The target is a PepSY domain-containing protein from Xanthomonadaceae.

Target sequence: MKSLCAGAALGLAVAAAPAAADPSNKWRIEISSDADSAGTIVFELLPVGGEPIAVAVQVPDETDENDVADLIRDTMEAQLAGRYSVEVDDGEDVLVKKLDGAADFDLRVRESTVADLGINLDRE

Starting nanobody, numbered sequentially like the target rather than by an antibody scheme: EVQLVESGGGLVQAGGSLGLSCSASGLDLKHSNGGWYRQAPGKQREFVARIYSMGMTIYADTVKGRFTISRDNAKNTVYLQMNSLKPEDTAVYYCSSNRKKRQQYWGQGTLVTVSS

Backbone model:
């Protein structure tokens, strides 16, 4: 019995991307705890009039909050260089700013599998 | 006092390889993150690579697959091996390190020139 159909062909039908709900030229990501498990944080950046950009951040087990901020900063900067400026402020805050000519953007955590990690997003 | 000293910069032809070193004094790299940034003339400083104290590495997309960051804790040194160099890699390369997020340290930089 061939139970394996090519079901992957329909798993990619995604509803139209949402419009940016609360766009800004700058967002702050605040990390308030250590990572208590390994996992992935997926941020979604949605420029006004553009397509969503997913940034998946790999976080090892027992990563302290300072290193989580650095991982987020480095991962975003690695993927978004030339379009966004990403820097760490105050040790555990990550500032994401659009560069000149880019549209304002919405930012959210689409999902996280990192146990007990405190993340807050604040538009600026 | 903390000092980071880069070495290994120079002139290299496109397609060539070059290894950079960053020797640290006044801090212990096995408990710190080590990183490399670069700045081309007239451009903002850009991230190149980081190695975290627990061993994870992250690379800028523009260098992924060509550059390798590593560390030798016994020598208190961070390395950047640069392969398949392109003229676009021409920049002053800076070593950085941070213990606790409020104390980030920088070297003076080493110039890498990639001729076509």
């Amino acid at each position: 019995m061939k139970s394996l159909c090519a079901g992957a062909a329909l798993g990619l039908a995604v509803a139209a991307a949402p419009a940016a709900a609360d766009p800004s030229n700058k967002w702050r990501i605040e990390i308030s705890s250590d990572a208590d498990s390994a996992g992935t944080i997926v941020f979604e950046l949605l420029p006004v009039g553009g397509e969503p950009i997913a940034v998946a951040v790999q976080v090892p087990d027992e990563t302290d909050e300072n290193d989580v901020a650095d991982l987020i900063r480095d991962t975003m900067e690695a993927q978004l260089a030339g379009r966004y400026s990403v820097e760490v402020d105050d040790g555990e805050d990550v500032l994401v700013k659009k560069l000149d000519g880019a549209a304002d953007f919405d930012l959210r955590v689409r999902e996280s599998t990192v146990a007990d990690l405190g993340i807050n997003l604040d538009r600026e | 006092e903390v000092q980071l000293v880069e070495s290994g910069g120079g002139l290299v032809q496109a397609g060539g390889s070059l290894g950079l070193s960053c020797s640290a004094s006044g801090l212990d790299l096995k408990h710190s993150n080590g990183g490399w940034y670069r700045q081309a003339p007239g451009k903002q400083r850009e991230f190149v690579a980081r190695i975290y104290s627990m061993g994870m590495t992250i690379y800028a997309d523009t260098v992924k697959g060509r550059f390798t960051i590593s560390r030798d804790n016994a020598k208190n040194t961070v390395y950047l091996q640069m392969n398949s160099l392109k003229p676009e890699d021409t920049a002053v390369y800076y070593c950085s390190s941070n213990r606790k997020k409020r104390q980030q340290y920088w070297g003076q930089g080493t110039l890498v020139t990639v001729s076509s």

All structures and binding changes here are computed predictions, not measurements.

Does Y59K strengthen the binder's hold on the target? No, predicted binding stays roughly where it was. In the binder's CDR2 loop, tyrosine and lysine alike only graze target A78, so this side chain seems to contribute little. The starting design remains the running best.

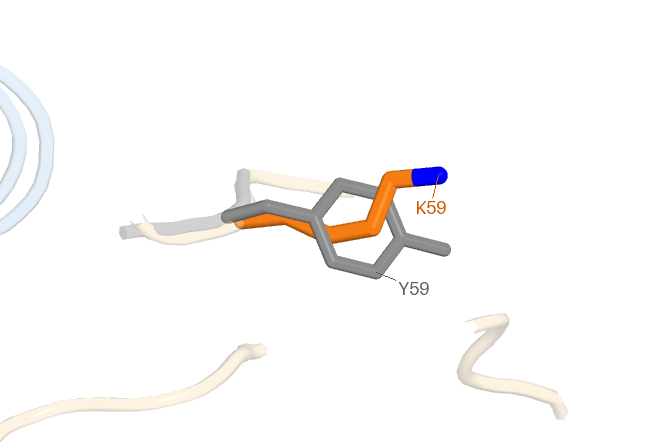
Y59K, with no target residue near enough to draw; close-ups show old side chains in gray, new ones in orange and target residues in blue. Here and below, any dashes link polar atoms that lie close in one sampled model; the text goes by what most predictions agree on, which may be fewer bonds.

R50K/Y52R: keep or toss? Toss; predicted binding worsens. In CDR2, R50 forms a salt bridge with target D74, despite the like charge of target R73 nearby. Y52 lies against the target's helical D70 and L71, hydrogen bonding to their backbone and to D74. The variant cannot be placed reliably, and neither mutation can be singled out.

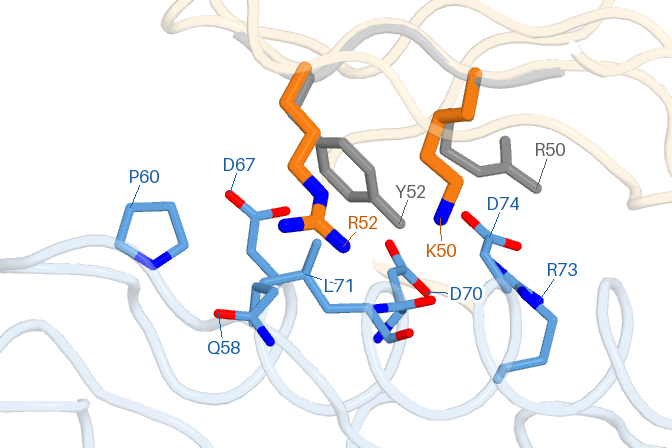
R50K/Y52R laid onto the earlier pose, with target residues including D70, L71, R73 and D74.

Which direction does binding move with M54Y? Downward, in the prediction. M54, in CDR2, rests against P60 in a target loop. The tyrosine variant has no dependable pose, perhaps because a rigid, polar-tipped ring suits this spot less than a flexible, nonpolar methionine.

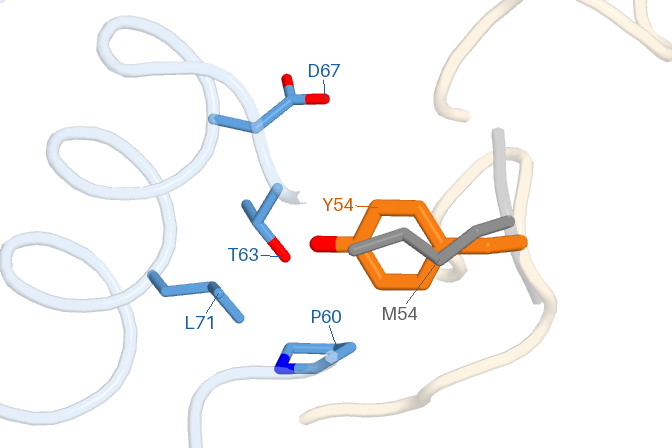
M54Y near target P60, T63, D67 and L71.

Is it correct to say that Y52L outperforms the running best? Incorrect; it is predicted to bind more weakly, and its placement is uncertain. Leucine is hydrophobic but lacks the ring that covers target D70 and L71 and the hydroxyl that can hydrogen bond. Hydrophobicity alone appears insufficient here.

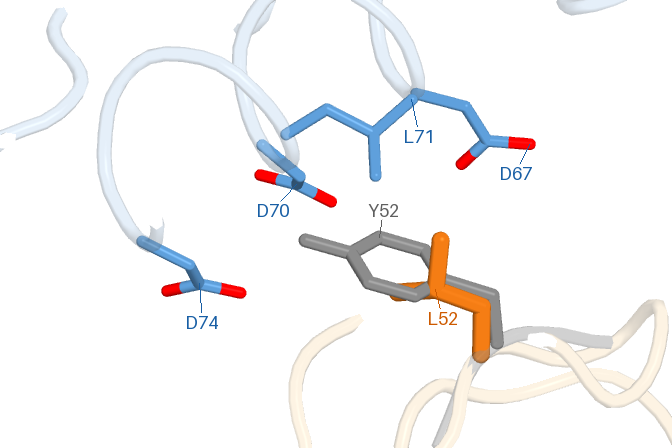
Y52L near target D67, D70, L71 and D74.

Does I58T/Y59M tighten the binder's grip? No, modelled binding gets weaker, and no clear pose emerges. Binder I58, in CDR2, nestles against target L71 and D74, while Y59 only skims target A78. The smaller, more polar threonine is the likelier cause, though the mutations are not separated.

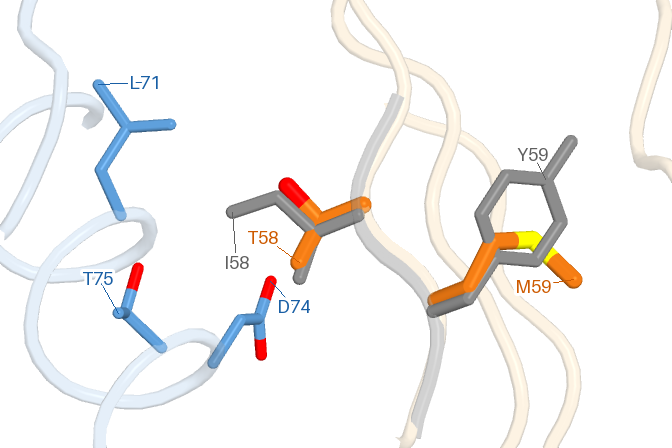
I58T/Y59M laid onto the earlier pose, with target L71, D74 and T75.

Should K101G be kept or tossed? Keep; predicted binding improves, and this variant becomes the running best. In the binder's CDR3 loop, the lysine leans on target G91, whereas the glycine merely brushes target N66. These contacts do not explain the gain, although glycine may let the loop bend into a more comfortable shape.

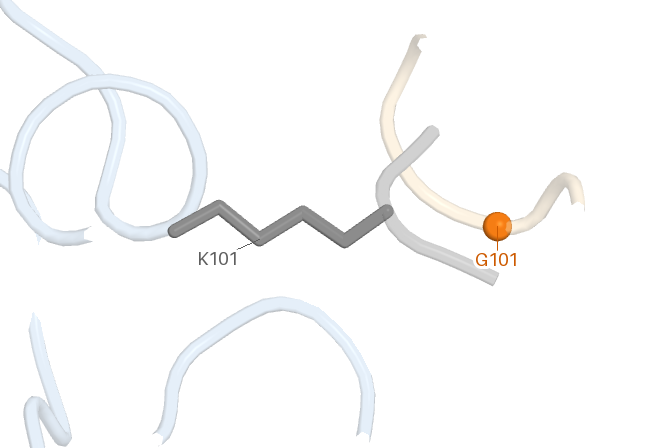
K101G, with the old binder laid onto the new pose and no target residue close enough to draw.

Which way does I58V move binding? Downward, by the prediction. Binder I58 reaches both L71 and D74 on the target helix, but valine, one carbon shorter, keeps only D74. The hydrophobic contact with L71 therefore seems to matter, and K101G remains the only mutation carried forward.

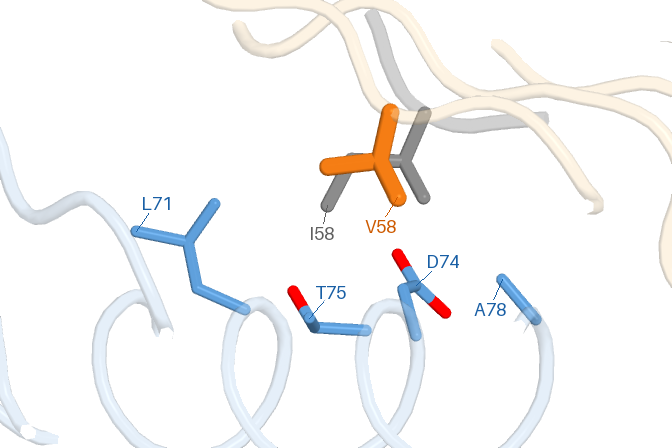
I58V near target L71, D74, T75 and A78.

Is it fair to say that N33Y/M56D outperforms the running best? No, its expected binding is far weaker, with no trustworthy pose. N33, in CDR1, hydrogen bonds to target D67, and M56, in CDR2, spreads across target Q58, P60 and L71. Tyrosine may crowd the first site, and aspartate would bring negative charge to a largely nonpolar patch on an acidic target. Either or both could be responsible.

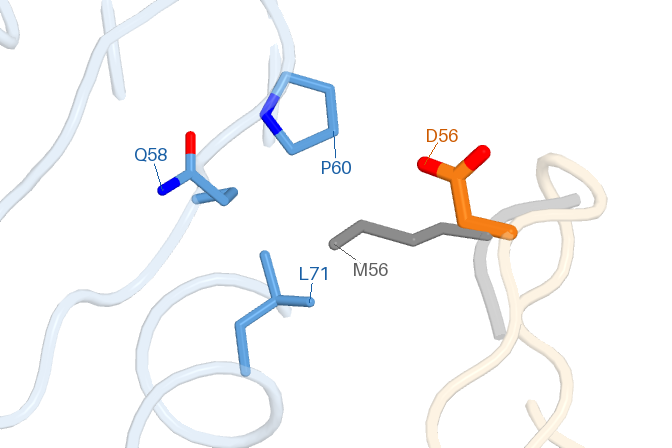
M56D from the N33Y/M56D variant, laid onto the earlier pose, with target Q58, P60 and L71.

Does Y52P/K100M strengthen binding? No, predicted binding gets much weaker, and the binder finds no settled position. K100, in CDR3, has only a glancing contact with target N66 to lose, whereas Y52 engages target D70, L71 and D74. Proline removes that ring and hydroxyl and may distort CDR2, making it the stronger suspect, though it is not tested alone.

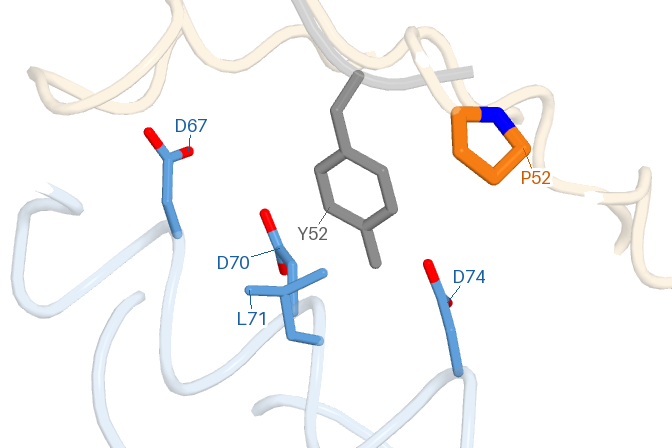
Y52P near target D67, D70, L71 and D74.

R99L/K100N: keep or toss? Keep; modelled binding improves, and the pair joins K101G in the running best. Neither arginine nor leucine at CDR3 position 99 makes lasting contact with the target. At position 100, where lysine only skims target N66, asparagine settles against it, hydrogen bonds to it through the backbone, and also bonds to target D64. The backbone of binder G101 gains a hydrogen bond to target D70.

A short, neutral amide thus appears to fit the start of the target helix well, although R99L may share the credit by influencing the loop's shape.

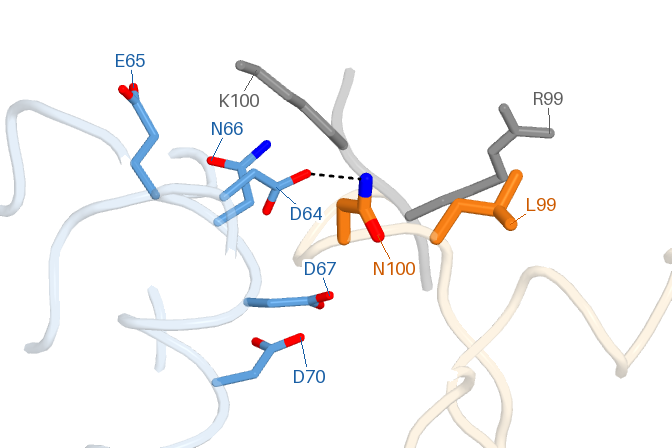
R99L/K100N near target D64, E65, N66, D67 and D70.

In which direction does N100S/Q104L take binding? Downward, as computed. Serine lies against target N66 and D67 and hydrogen bonds to D67, but gives up asparagine's bonds to D64 and N66. CDR3 position 104 stays clear of steady contact with either side chain.

Elsewhere, binder Y37 gains a hydrogen bond to target E77, and Y52 settles against target D74. However, binder N33 loses its bond to target D67, Y52 its bond to the L71 backbone, and I58 its contact with L71. The trade seems unfavorable, though it cannot be assigned to one mutation.

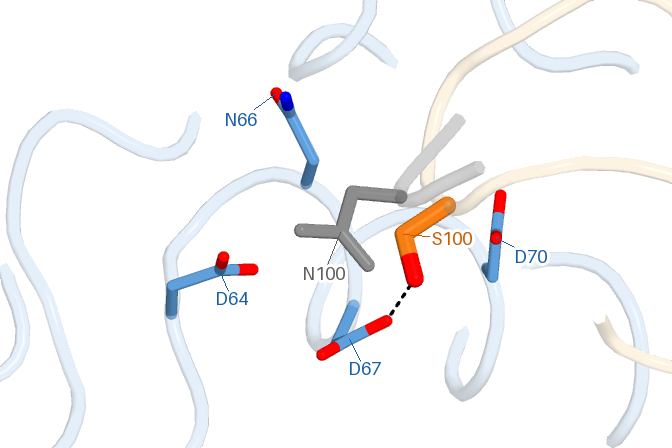
N100S near target D64, N66, D67 and D70.

Is it correct to say that I58Y outperforms the running best? Incorrect; it is predicted to bind far more weakly and cannot be positioned with confidence. Tyrosine is probably too bulky for the space isoleucine fills beside target L71 and D74. Since valine also falls short, this site appears to need a close match in size.

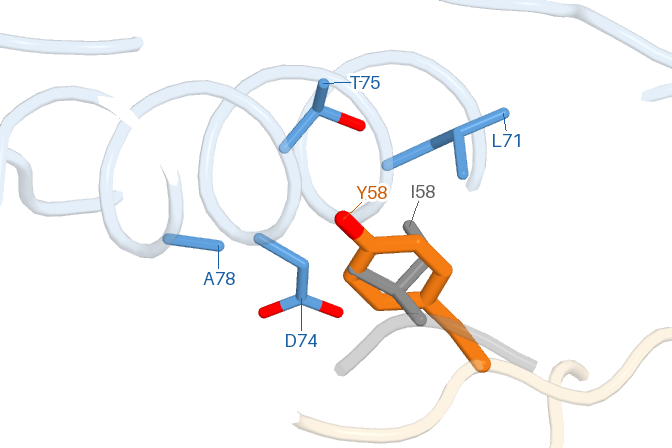
I58Y near target L71, D74, T75 and A78.

Does M54K/I58V give the binder a firmer hold? No, expected binding drops sharply, and the pose is unresolved. The mutations alter the binder's nonpolar contacts with target P60 and L71, respectively. I58V alone caused a smaller setback on an earlier running best, so the charged lysine may add to the damage.

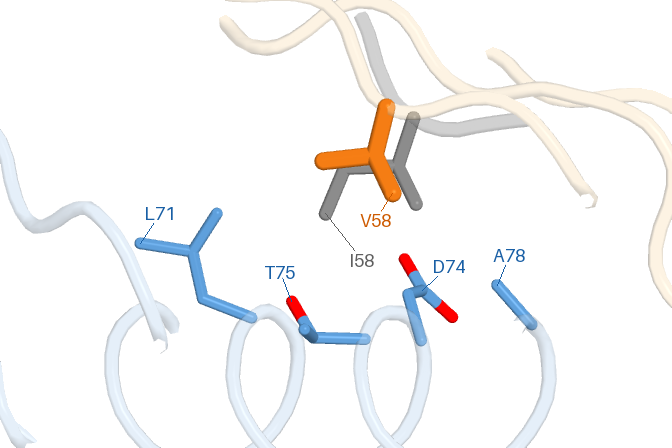
I58V from the M54K/I58V variant, near target L71, D74, T75 and A78.

Is M56I/I58V one to keep or to toss? Toss; predicted binding is far worse. Isoleucine at binder position 56 retains target P60 and L71 but misses target Q58, which the longer methionine reaches. Valine again loses L71. In CDR3, N100 no longer rests against target N66, and G101 loses its backbone bond to target D70, suggesting that trimming both CDR2 side chains changes how the whole binder sits.

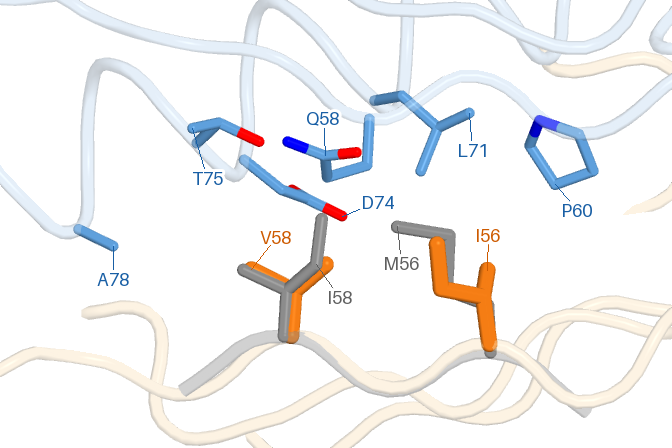
M56I/I58V near target Q58, P60, L71, D74, T75 and A78.

Where does binding go with M54K alone? Downward in the prediction, though less steeply than with I58V added. Lysine trades methionine's contact with target P60 for a hydrogen bond to the backbone of target E62. Binder N100 also loses its snug fit against target N66, and G101 its bond to target D70. As with tyrosine, a polar tip seems a poor substitute for nonpolar contact here.

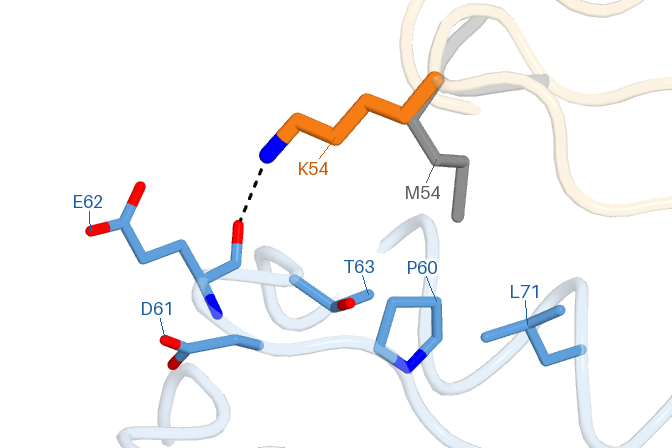
M54K near target P60, D61, E62, T63 and L71.

Would it be correct to say that Y52N outperforms the running best? Incorrect; modelled binding is far weaker, with no credible pose. Asparagine can hydrogen bond, but probably lacks the reach and surface to engage target D70, L71 and D74 together. Given the leucine result, the site seems to want both the ring and the hydroxyl of tyrosine.

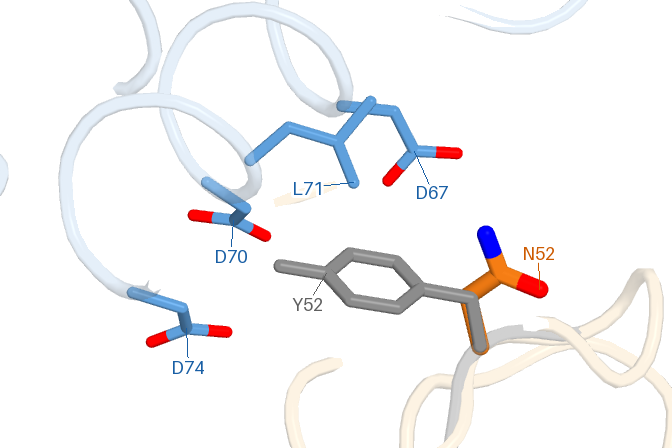
Y52N laid onto the earlier pose, with target D67, D70, L71 and D74.

The best design overall carries R99L/K100N/K101G. It is predicted to bind far better than the starting nanobody, with moderate confidence in the modelled interface.

Final sequence: EVQLVESGGGLVQAGGSLGLSCSASGLDLKHSNGGWYRQAPGKQREFVARIYSMGMTIYADTVKGRFTISRDNAKNTVYLQMNSLKPEDTAVYYCSSNLNGRQQYWGQGTLVTVSS

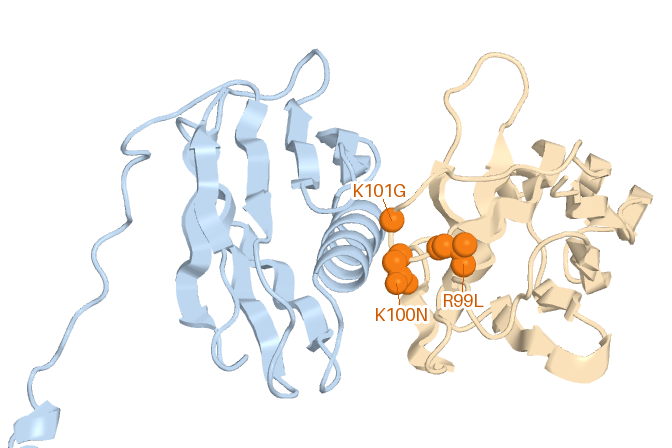
The final complex, with the target in pale blue, the binder in pale orange and side chains that differ from the start as orange spheres.

The predictions favor a binder that follows the target's acidic helix from N66 to A78 and covers the neighboring patch of Q58, P60 and L71. CDR2 carries much of this interface. It does best with tyrosine at 52 for combined packing and hydrogen bonding, flexible nonpolar methionines at 54 and 56, and isoleucine at 58 to reach target L71. Position 59 accepts lysine with little effect.

Around this core, binder R50 pairs with target D74, N33 bonds to target D67 and D70, and N98 bonds to D70. Framework residues F47 and D61 meet the helix near target A78. None of these is tested individually. In CDR3, the predictions favor glycine at 101 and, alongside L99, asparagine at 100, which together hydrogen bond to target D64, N66 and D70.

The predictions argue against replacing binder Y52, shrinking or enlarging I58, and putting polar or charged groups on the nonpolar patch. Nor does positive charge automatically suit this acidic target: both improvements remove it from CDR3, and the final loop relies on short, neutral groups and backbone hydrogen bonds.